Our target is the plasmid stabilization protein from bacteria, and our binder is a nanobody; both chains are numbered sequentially.

Target sequence: MQIYFTENFKKKFNKLPGKIQDKFEKRLDMFIKTPSHPFLKVHPLRGNLIGYRAFSVTGDYRVVYKLIDKNSAKFISIGTHAQVYE

Starting nanobody: QVQLVESGGGSVQAGGSLRLSCAASGNSDFLNAMGWFRQGPGKEREGVASIRTGDGSTYYTDSVKGRFTISQDNAKNTIYLQMNSLKPEDTAMYFCAGRYSKSEGLLDPSFWVYWGRGTQVTVSS

Computed backbone of the complex, before any changes:
Amino acid sequence: MQIYFTENFKKKFNKLPGKIQDKFEKRLDMFIKTPSHPFLKVHPLRGNLIGYRAFSVTGDYRVVYKLIDKNSAKFISIGTHAQVYE
Amino acid sequence: QVQLVESGGGSVQAGGSLRLSCAASGNSDFLNAMGWFRQGPGKEREGVASIRTGDGSTYYTDSVKGRFTISQDNAKNTIYLQMNSLKPEDTAMYFCAGRYSKSEGLLDPSFWVYWGRGTQVTVSS
């Protein structure tokens, strides 16, 4: 799985606590190898975010992404549930 | 994804100098830290030097302070290790590493995610 990061994702990521950034790196490795891994809790989004998906990093933290094709994903945002769904 | 390619290894006499390079490609413009690690014969991999790509802060293990200098060229996504006053105990496979996280552990191999294949440095007495 190839991953592309938007500027919004990079900005939000760089503001996260270092502990959360570390957890993201572990989950990114998991996502690249096994996008459907149960620990990721991948699910489609609704409403204004229809066509996007999310996976869990740790606790309340989520990554919002969109599949570009079968081998590529674009990461749009990262943050708490309230932050990424607003 | 991120790929790291080291170059500049070789053999030198004690007291000599070498300059290592590591070129990053892929999503490398997002790496928040890069560094150099080494593994000598029969030894564990250890941190040598690292740099935070954003602010240029550098970190060195005690045994190389004053002799080794890490630097970066962000336009080329490349880091360098200038190694002066080389000693036989510096003989090792040298690895370039990268990470997205800005957390601590900048000389601890267990905190690093992306690794190059390594370049050999051999220092003869």

Every structure and every outcome here is computed by a model; nothing has been measured in the lab.

## Mutant 1: S101Y + K102L

We begin in CDR3, the nanobody's third binding loop, with S101Y + K102L. The double mutant is predicted to bind far more weakly than the starting design, which stays the working design. In that design, the S101 side chain hydrogen-bonds to the target's D22, and its backbone does the same with the target's E25. The K102 side chain holds the backbone of the target's N14, while its own backbone reaches the target's Q21. With the two mutations, the model no longer settles on a believable pose, so there are no new contacts to compare. One plausible reason is that leucine cannot replace lysine's polar contact, but tyrosine's extra bulk arrives at the same time, and we can't separate them.

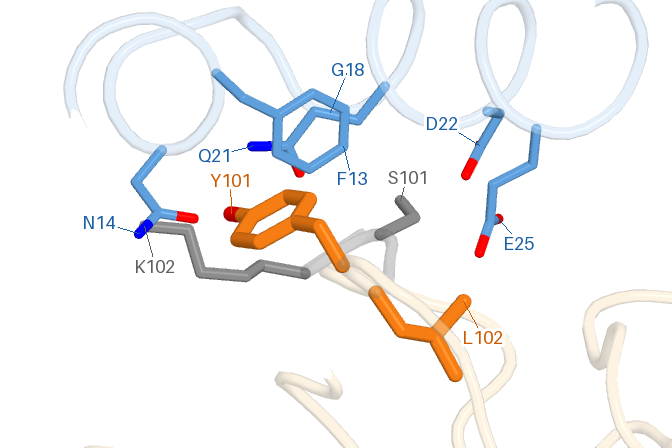
Close-up of S101Y + K102L laid onto the earlier design's pose, near target residues F13, N14, G18, Q21, D22 and E25; old side chains are gray, new ones orange and the target's residues blue. In every panel, a dashed line is a polar contact in that particular model; some don't hold up in repeat predictions, and the text doesn't count them.

## Mutant 2: F30M

Now to CDR1, the first binding loop, and a single mutation, F30M. This mutant is predicted to bind more tightly, and it becomes the working design. F30 lies against the target's F5, F9, K10 and F13, a largely greasy patch, and M30 touches the same four residues. Perhaps flexible methionine simply fits there better than a rigid ring. Around it, the binder's K102 gains a side-chain hydrogen bond to the backbone of the target's L16, while Y100 loses its contact with the target's F5.

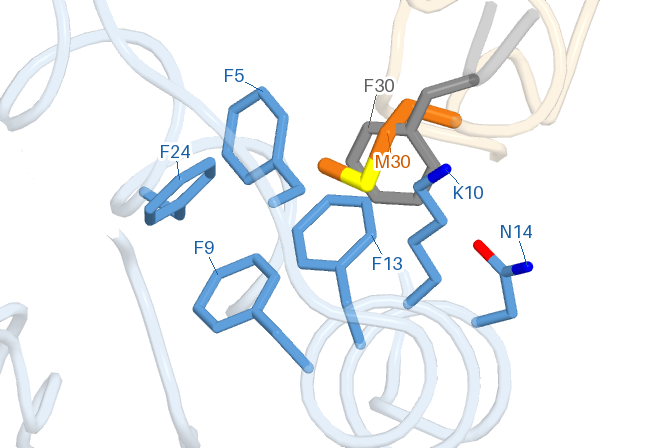
Close-up of F30M beside target residues F5, F9, K10, F13, N14 and F24.

## Mutant 3: R99K + S101A

Back in CDR3, we try R99K + S101A. Predicted binding is weaker, so the working design stays put. R99 forms a salt bridge with the target's D22; K99 forms one with the target's E25 instead. S101 has side-chain hydrogen bonds to D22 and to the backbone of the target's G18, and alanine gives up both, although A101 gains a backbone hydrogen bond to E25. The likeliest cost is that lost polarity, since the positive charge at 99 still finds an acidic partner. Still, the mutations come as a pair, so this remains an inference.

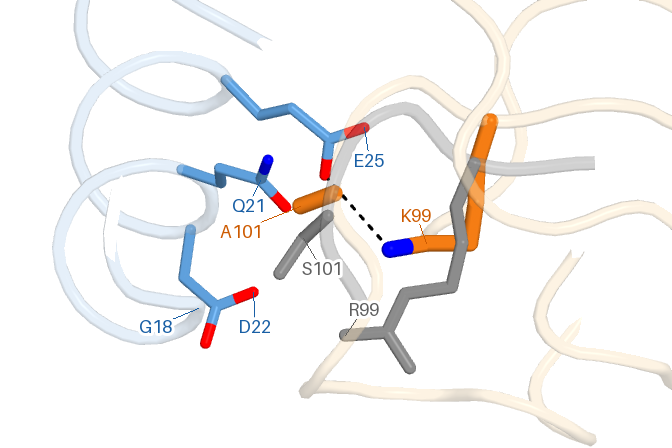
Close-up of R99K + S101A beside target residues G18, Q21, D22 and E25.

## Mutant 4: R99L + S103Y

Position 99 comes up again, this time in R99L + S103Y. The model expects much weaker binding, and we keep the working design. L99 has no charge, so the salt bridge to the target's D22 disappears, leaving only a glancing touch on the target's E25. At 103, serine hydrogen-bonds to D22 and rests on the target's G18. Tyrosine spreads over G18, K19 and D22 but loses the hydrogen bond. Both changes trade polar contacts for bulk or grease beside an acidic residue, which probably hurts; which one hurts more is unknown.

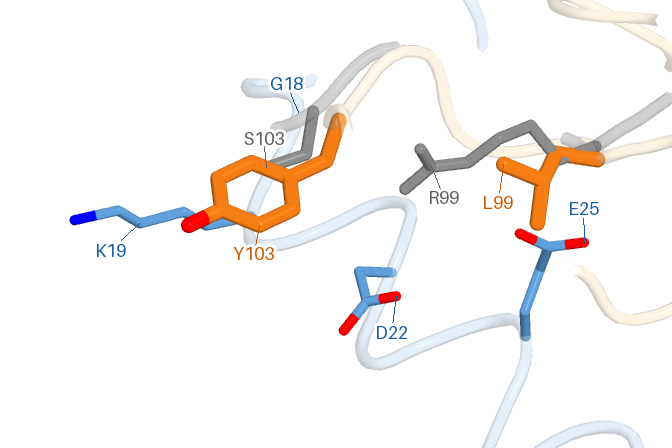
Close-up of R99L + S103Y beside target residues G18, K19, D22 and E25.

## Mutant 5: N32Y + S103N

This one spans two loops: N32Y in CDR1 plus S103N in CDR3. It is predicted to bind more weakly, and the working design is unchanged. N32 hydrogen-bonds to the target's N14, whereas Y32 finds no lasting partner on the target. N103 keeps the hydrogen bond to the target's D22 but moves off G18. Nearby, the binder's M30 loses touch with the target's F9. Losing the small polar side chain at 32 may be the main cost, though the pairing leaves that open.

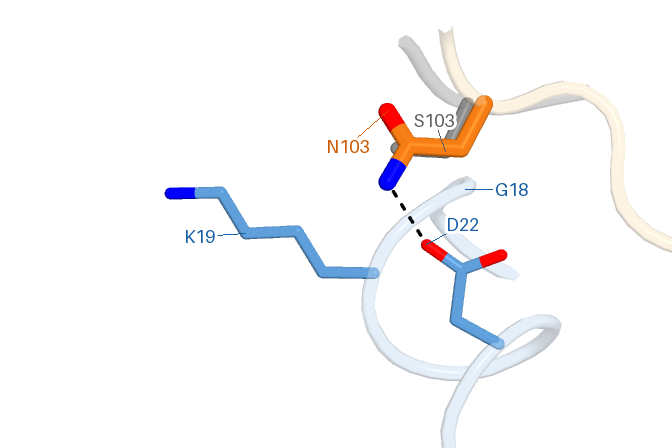
Close-up of S103N beside target residues G18, K19 and D22.

## Mutant 6: D29E + S103N

S103N returns, now joined by D29E in CDR1. Again the computed binding is weaker, and the mutant is set aside. Yet the contacts look healthy. E29 keeps the salt bridge that D29 makes with the target's K10, and it even avoids D29's closeness to the target's like-charged E7. N103 keeps its hydrogen bond to the target's D22 and adds contact with K19. So the contacts don't explain this result. We can note that S103N features in two weaker mutants, but never by itself.

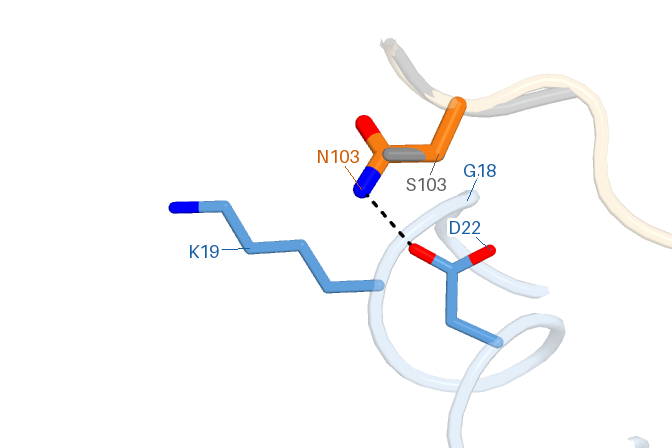
Close-up of S103N beside target residues G18, K19 and D22.

## Mutant 7: E104D + V113S

Further along CDR3, we have E104D + V113S. This pair is predicted to bind more tightly and becomes the new working design. Position 104 has no steady contact with the target before or after. Position 113 does change: V113 only grazes the target's E25, while S113 hydrogen-bonds to it. A polar side chain plausibly suits an acidic neighbor better than a greasy one does. That makes V113S the more natural explanation, but E104D was not tested separately.

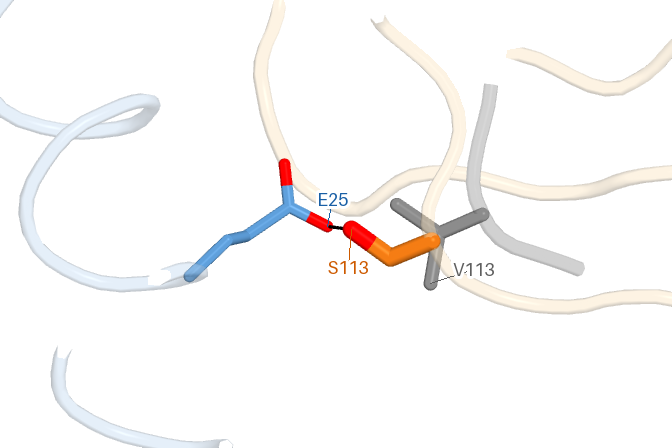
Close-up of V113S beside target residue E25.

## Mutant 8: Y100H + S113E

What happens with Y100H + S113E? Binding is predicted to be far weaker, and the working design holds. Y100 sits at the heart of CDR3's contact, against the target's F5, F13, E25 and L28. H100 keeps F13, E25 and the backbone hydrogen bond to E25, but loses F5 and L28. Meanwhile, E113 gives up serine's hydrogen bond to E25 and sits near the target's D29, another acid. Less greasy contact and like-charge repulsion could each contribute.

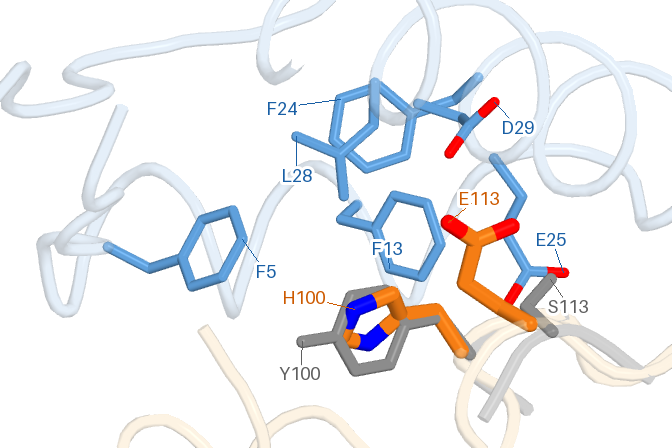
Close-up of Y100H + S113E beside target residues F5, F13, F24, E25, L28 and D29.

## Mutant 9: M30K + Y100S

Here both greasy anchor positions change together, as M30K + Y100S. The mutant is predicted to bind far more weakly, and we don't carry it forward. The model finds no trustworthy pose, so the new contacts can't be read. In the working design, M30 covers the target's F5, F9, K10 and F13, and Y100 covers F5, F13, E25 and L28. A charged lysine and a tiny serine are poor substitutes on a surface this rich in phenylalanine, which is a reasonable guess at the cause.

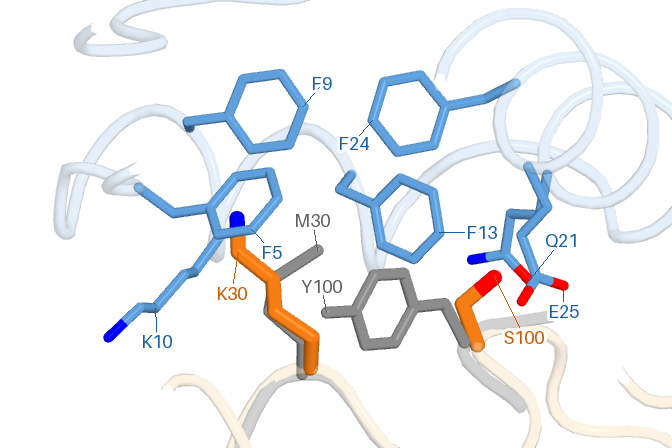
Close-up of M30K + Y100S laid onto the earlier design's pose, near target residues F5, F9, K10, F13, Q21, F24 and E25.

## Mutant 10: Y100F + W112F

Next, two aromatic swaps in CDR3: Y100F + W112F. Predicted binding is tighter, and this mutant takes over as the working design. F100 touches the same target residues as Y100, namely F5, F13, E25 and L28, and keeps the backbone hydrogen bond to E25. Position 112 has no steady contact in either version. Tyrosine's hydroxyl shows no hydrogen bond to the target, so the plainer ring may simply suit this greasy spot better. W112F could also contribute in some way that the contacts don't show.

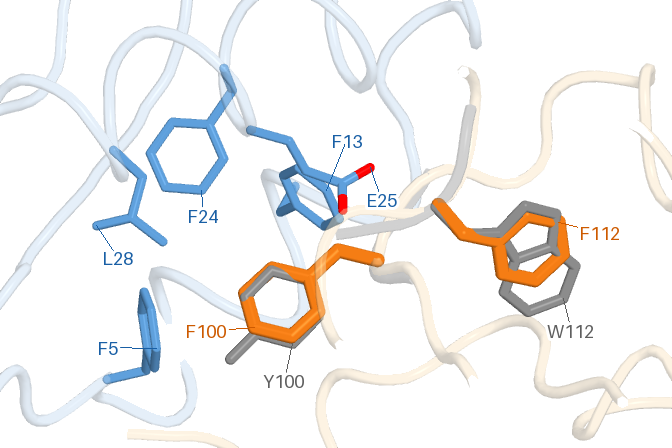
Close-up of Y100F + W112F beside target residues F5, F13, F24, E25 and L28.

## Mutant 11: K102S

A single mutation, K102S, lets us look at position 102 alone. It is predicted to bind about as tightly as before, so the working design doesn't change. The lysine side chain's hydrogen bond to the backbone of the target's N14 goes. In its place, the serine side chain hydrogen-bonds to the target's Q21, and the backbone hydrogen bond to Q21 survives. One polar contact seems to make up for the other.

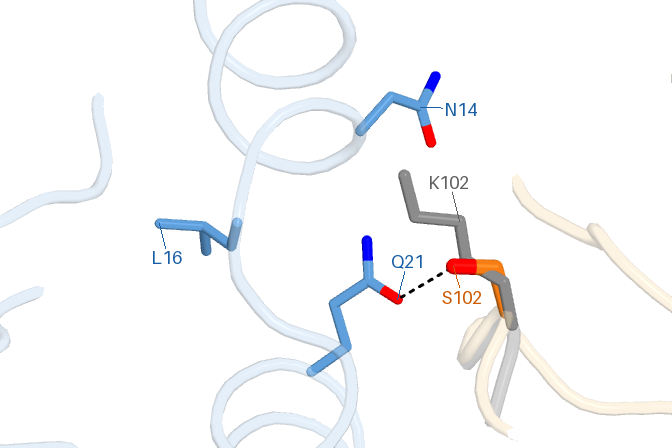
Close-up of K102S beside target residues N14, L16 and Q21.

## Mutant 12: F100W + Y114P

Position 100 gets a larger ring in F100W + Y114P. The model predicts far weaker binding, and we stay with the working design. No reliable pose emerges, so F100's contacts with the target's F5, F13, E25 and L28 can't be compared with tryptophan's. Y114 only grazes E25 and L28 to begin with. Tryptophan may be too big for the space, but proline also stiffens the backbone, and either could be to blame.

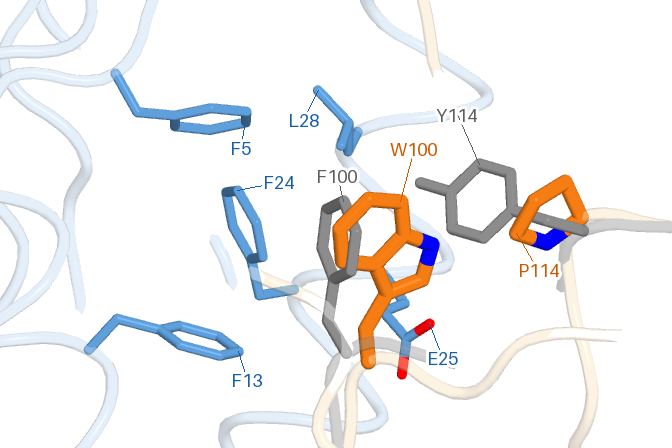
Close-up of F100W + Y114P laid onto the earlier design's pose, near target residues F5, F13, F24, E25 and L28.

## Mutant 13: R99K + S110R

Lysine comes back at 99, in R99K + S110R. Predicted binding is essentially level, and the working design is retained. That is surprising, because K99 loses the salt bridge to the target's D22 and only brushes E25, while R110 finds no steady contact. The binder's N32 also loses its hydrogen bond to the target's N14. The contacts don't explain why these losses appear to cost so little.

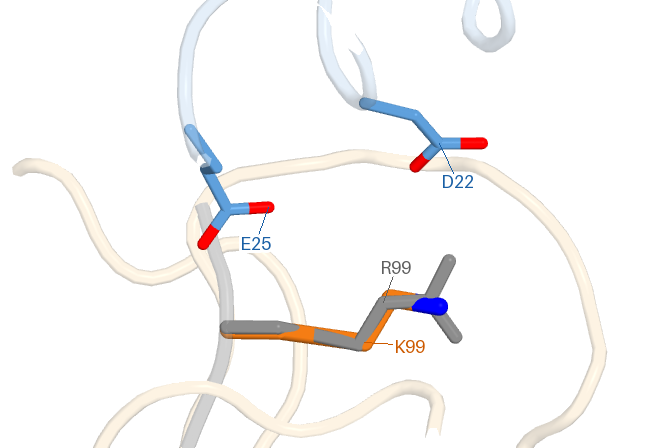
Close-up of R99K beside target residues D22 and E25.

## Mutant 14: M30F

M30F puts the original phenylalanine back into the improved background. The mutant is predicted to bind far more weakly, so methionine stays. F30 touches the same target residues as M30: F5, F9, K10 and F13. The differences lie elsewhere: the binder's R99 loses its salt bridge to the target's D22, and S101 and S103 lose their side-chain hydrogen bonds to the backbone of G18. Perhaps the stiffer ring fits less well and disturbs the polar contacts around it.

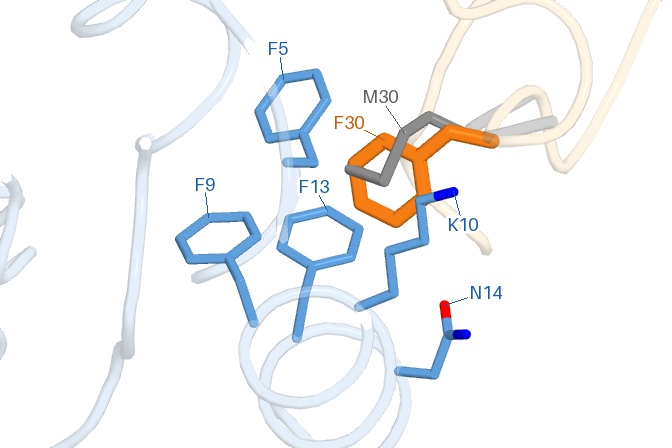
Close-up of M30F beside target residues F5, F9, K10, F13 and N14.

## Mutant 15: M30F + S113T

The same mutation reappears with a partner, as M30F + S113T. Once more, binding is predicted to be far weaker, and the working design stands. T113 keeps the hydrogen bond to the target's E25, so nothing visible counts against it. F30 again keeps its contacts while the R99 salt bridge to the target's D22 disappears. Since M30F alone gives a similarly large drop, it probably accounts for much of this one.

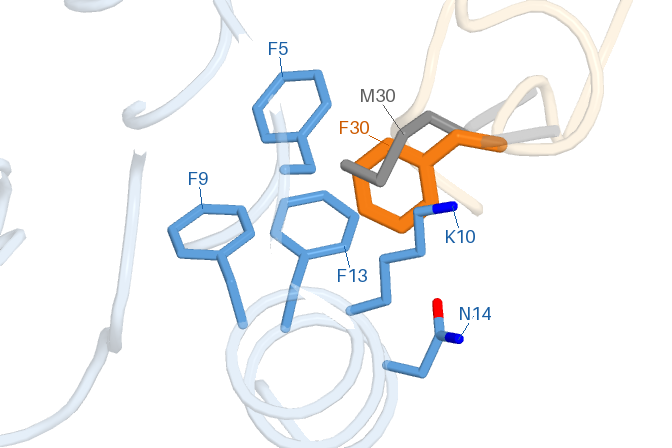
Close-up of M30F beside target residues F5, F9, K10, F13 and N14.

## Mutant 16: R99D + F100Y

Finally, R99D + F100Y. This mutant is predicted to bind far more weakly, and the working design remains as it was. The model offers no dependable pose. R99 pairs with the target's acidic D22, so aspartate would set like charge against like. Tyrosine at 100 served in earlier working designs, which makes R99D the likelier culprit, though the two aren't separated.

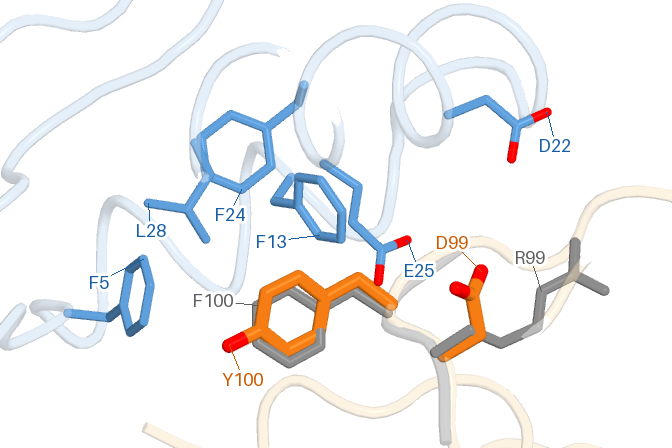
Close-up of R99D + F100Y beside target residues F5, F13, D22, F24, E25 and L28.

## Where we end up

The best design overall is mutant 10, which carries F30M, Y100F, E104D, W112F and V113S. It is predicted to bind far more tightly than the starting nanobody.

Final nanobody: QVQLVESGGGSVQAGGSLRLSCAASGNSDMLNAMGWFRQGPGKEREGVASIRTGDGSTYYTDSVKGRFTISQDNAKNTIYLQMNSLKPEDTAMYFCAGRFSKSDGLLDPSFFSYWGRGTQVTVSS

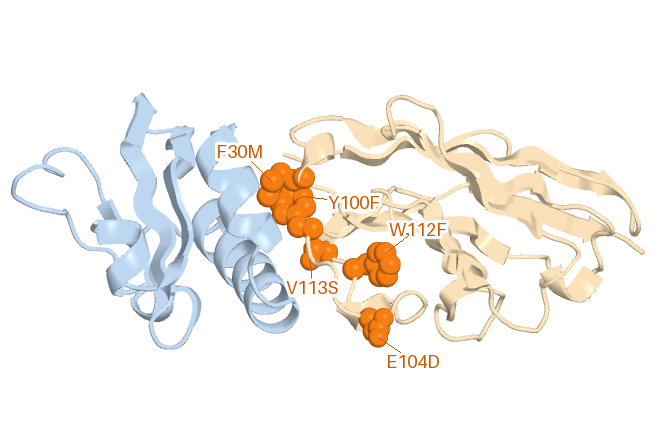
The whole final complex, with the target in pale blue, the binder in pale orange and the side chains that differ from the start as orange spheres.

## What this target wants from a binder

The predictions favor a greasy center with a polar, charge-matched rim. At the center, binder positions 30 and 100 meet the target's F5 and F13. Position 30 favors methionine: phenylalanine does worse in every comparison, even with the same contacts. Position 100 favors a phenylalanine-sized ring. Histidine, serine and tryptophan all appear in much weaker mutants, though always with a second mutation.

Around the rim, the target's D22 and E25 call for positive or polar partners. Position 99 favors arginine; lysine gives mixed results, and leucine and aspartate both appear in large losses. Small serines look best at 101 and 103, although their replacements were tested only in pairs. Serine also looks good at 113, where glutamate is a risk beside the target's acids. Position 102 accepts lysine or serine. In CDR1, D29 pairs with the target's K10 and N32 with its N14, and the mutants that change them are predicted to be weaker, again only in pairs.

So the things to avoid are acids facing D22 and E25, bulk where a small serine sits, and polar or charged side chains in the greasy center. And remember the limit on all of this: matching contacts do not guarantee matching predictions, as position 30 shows.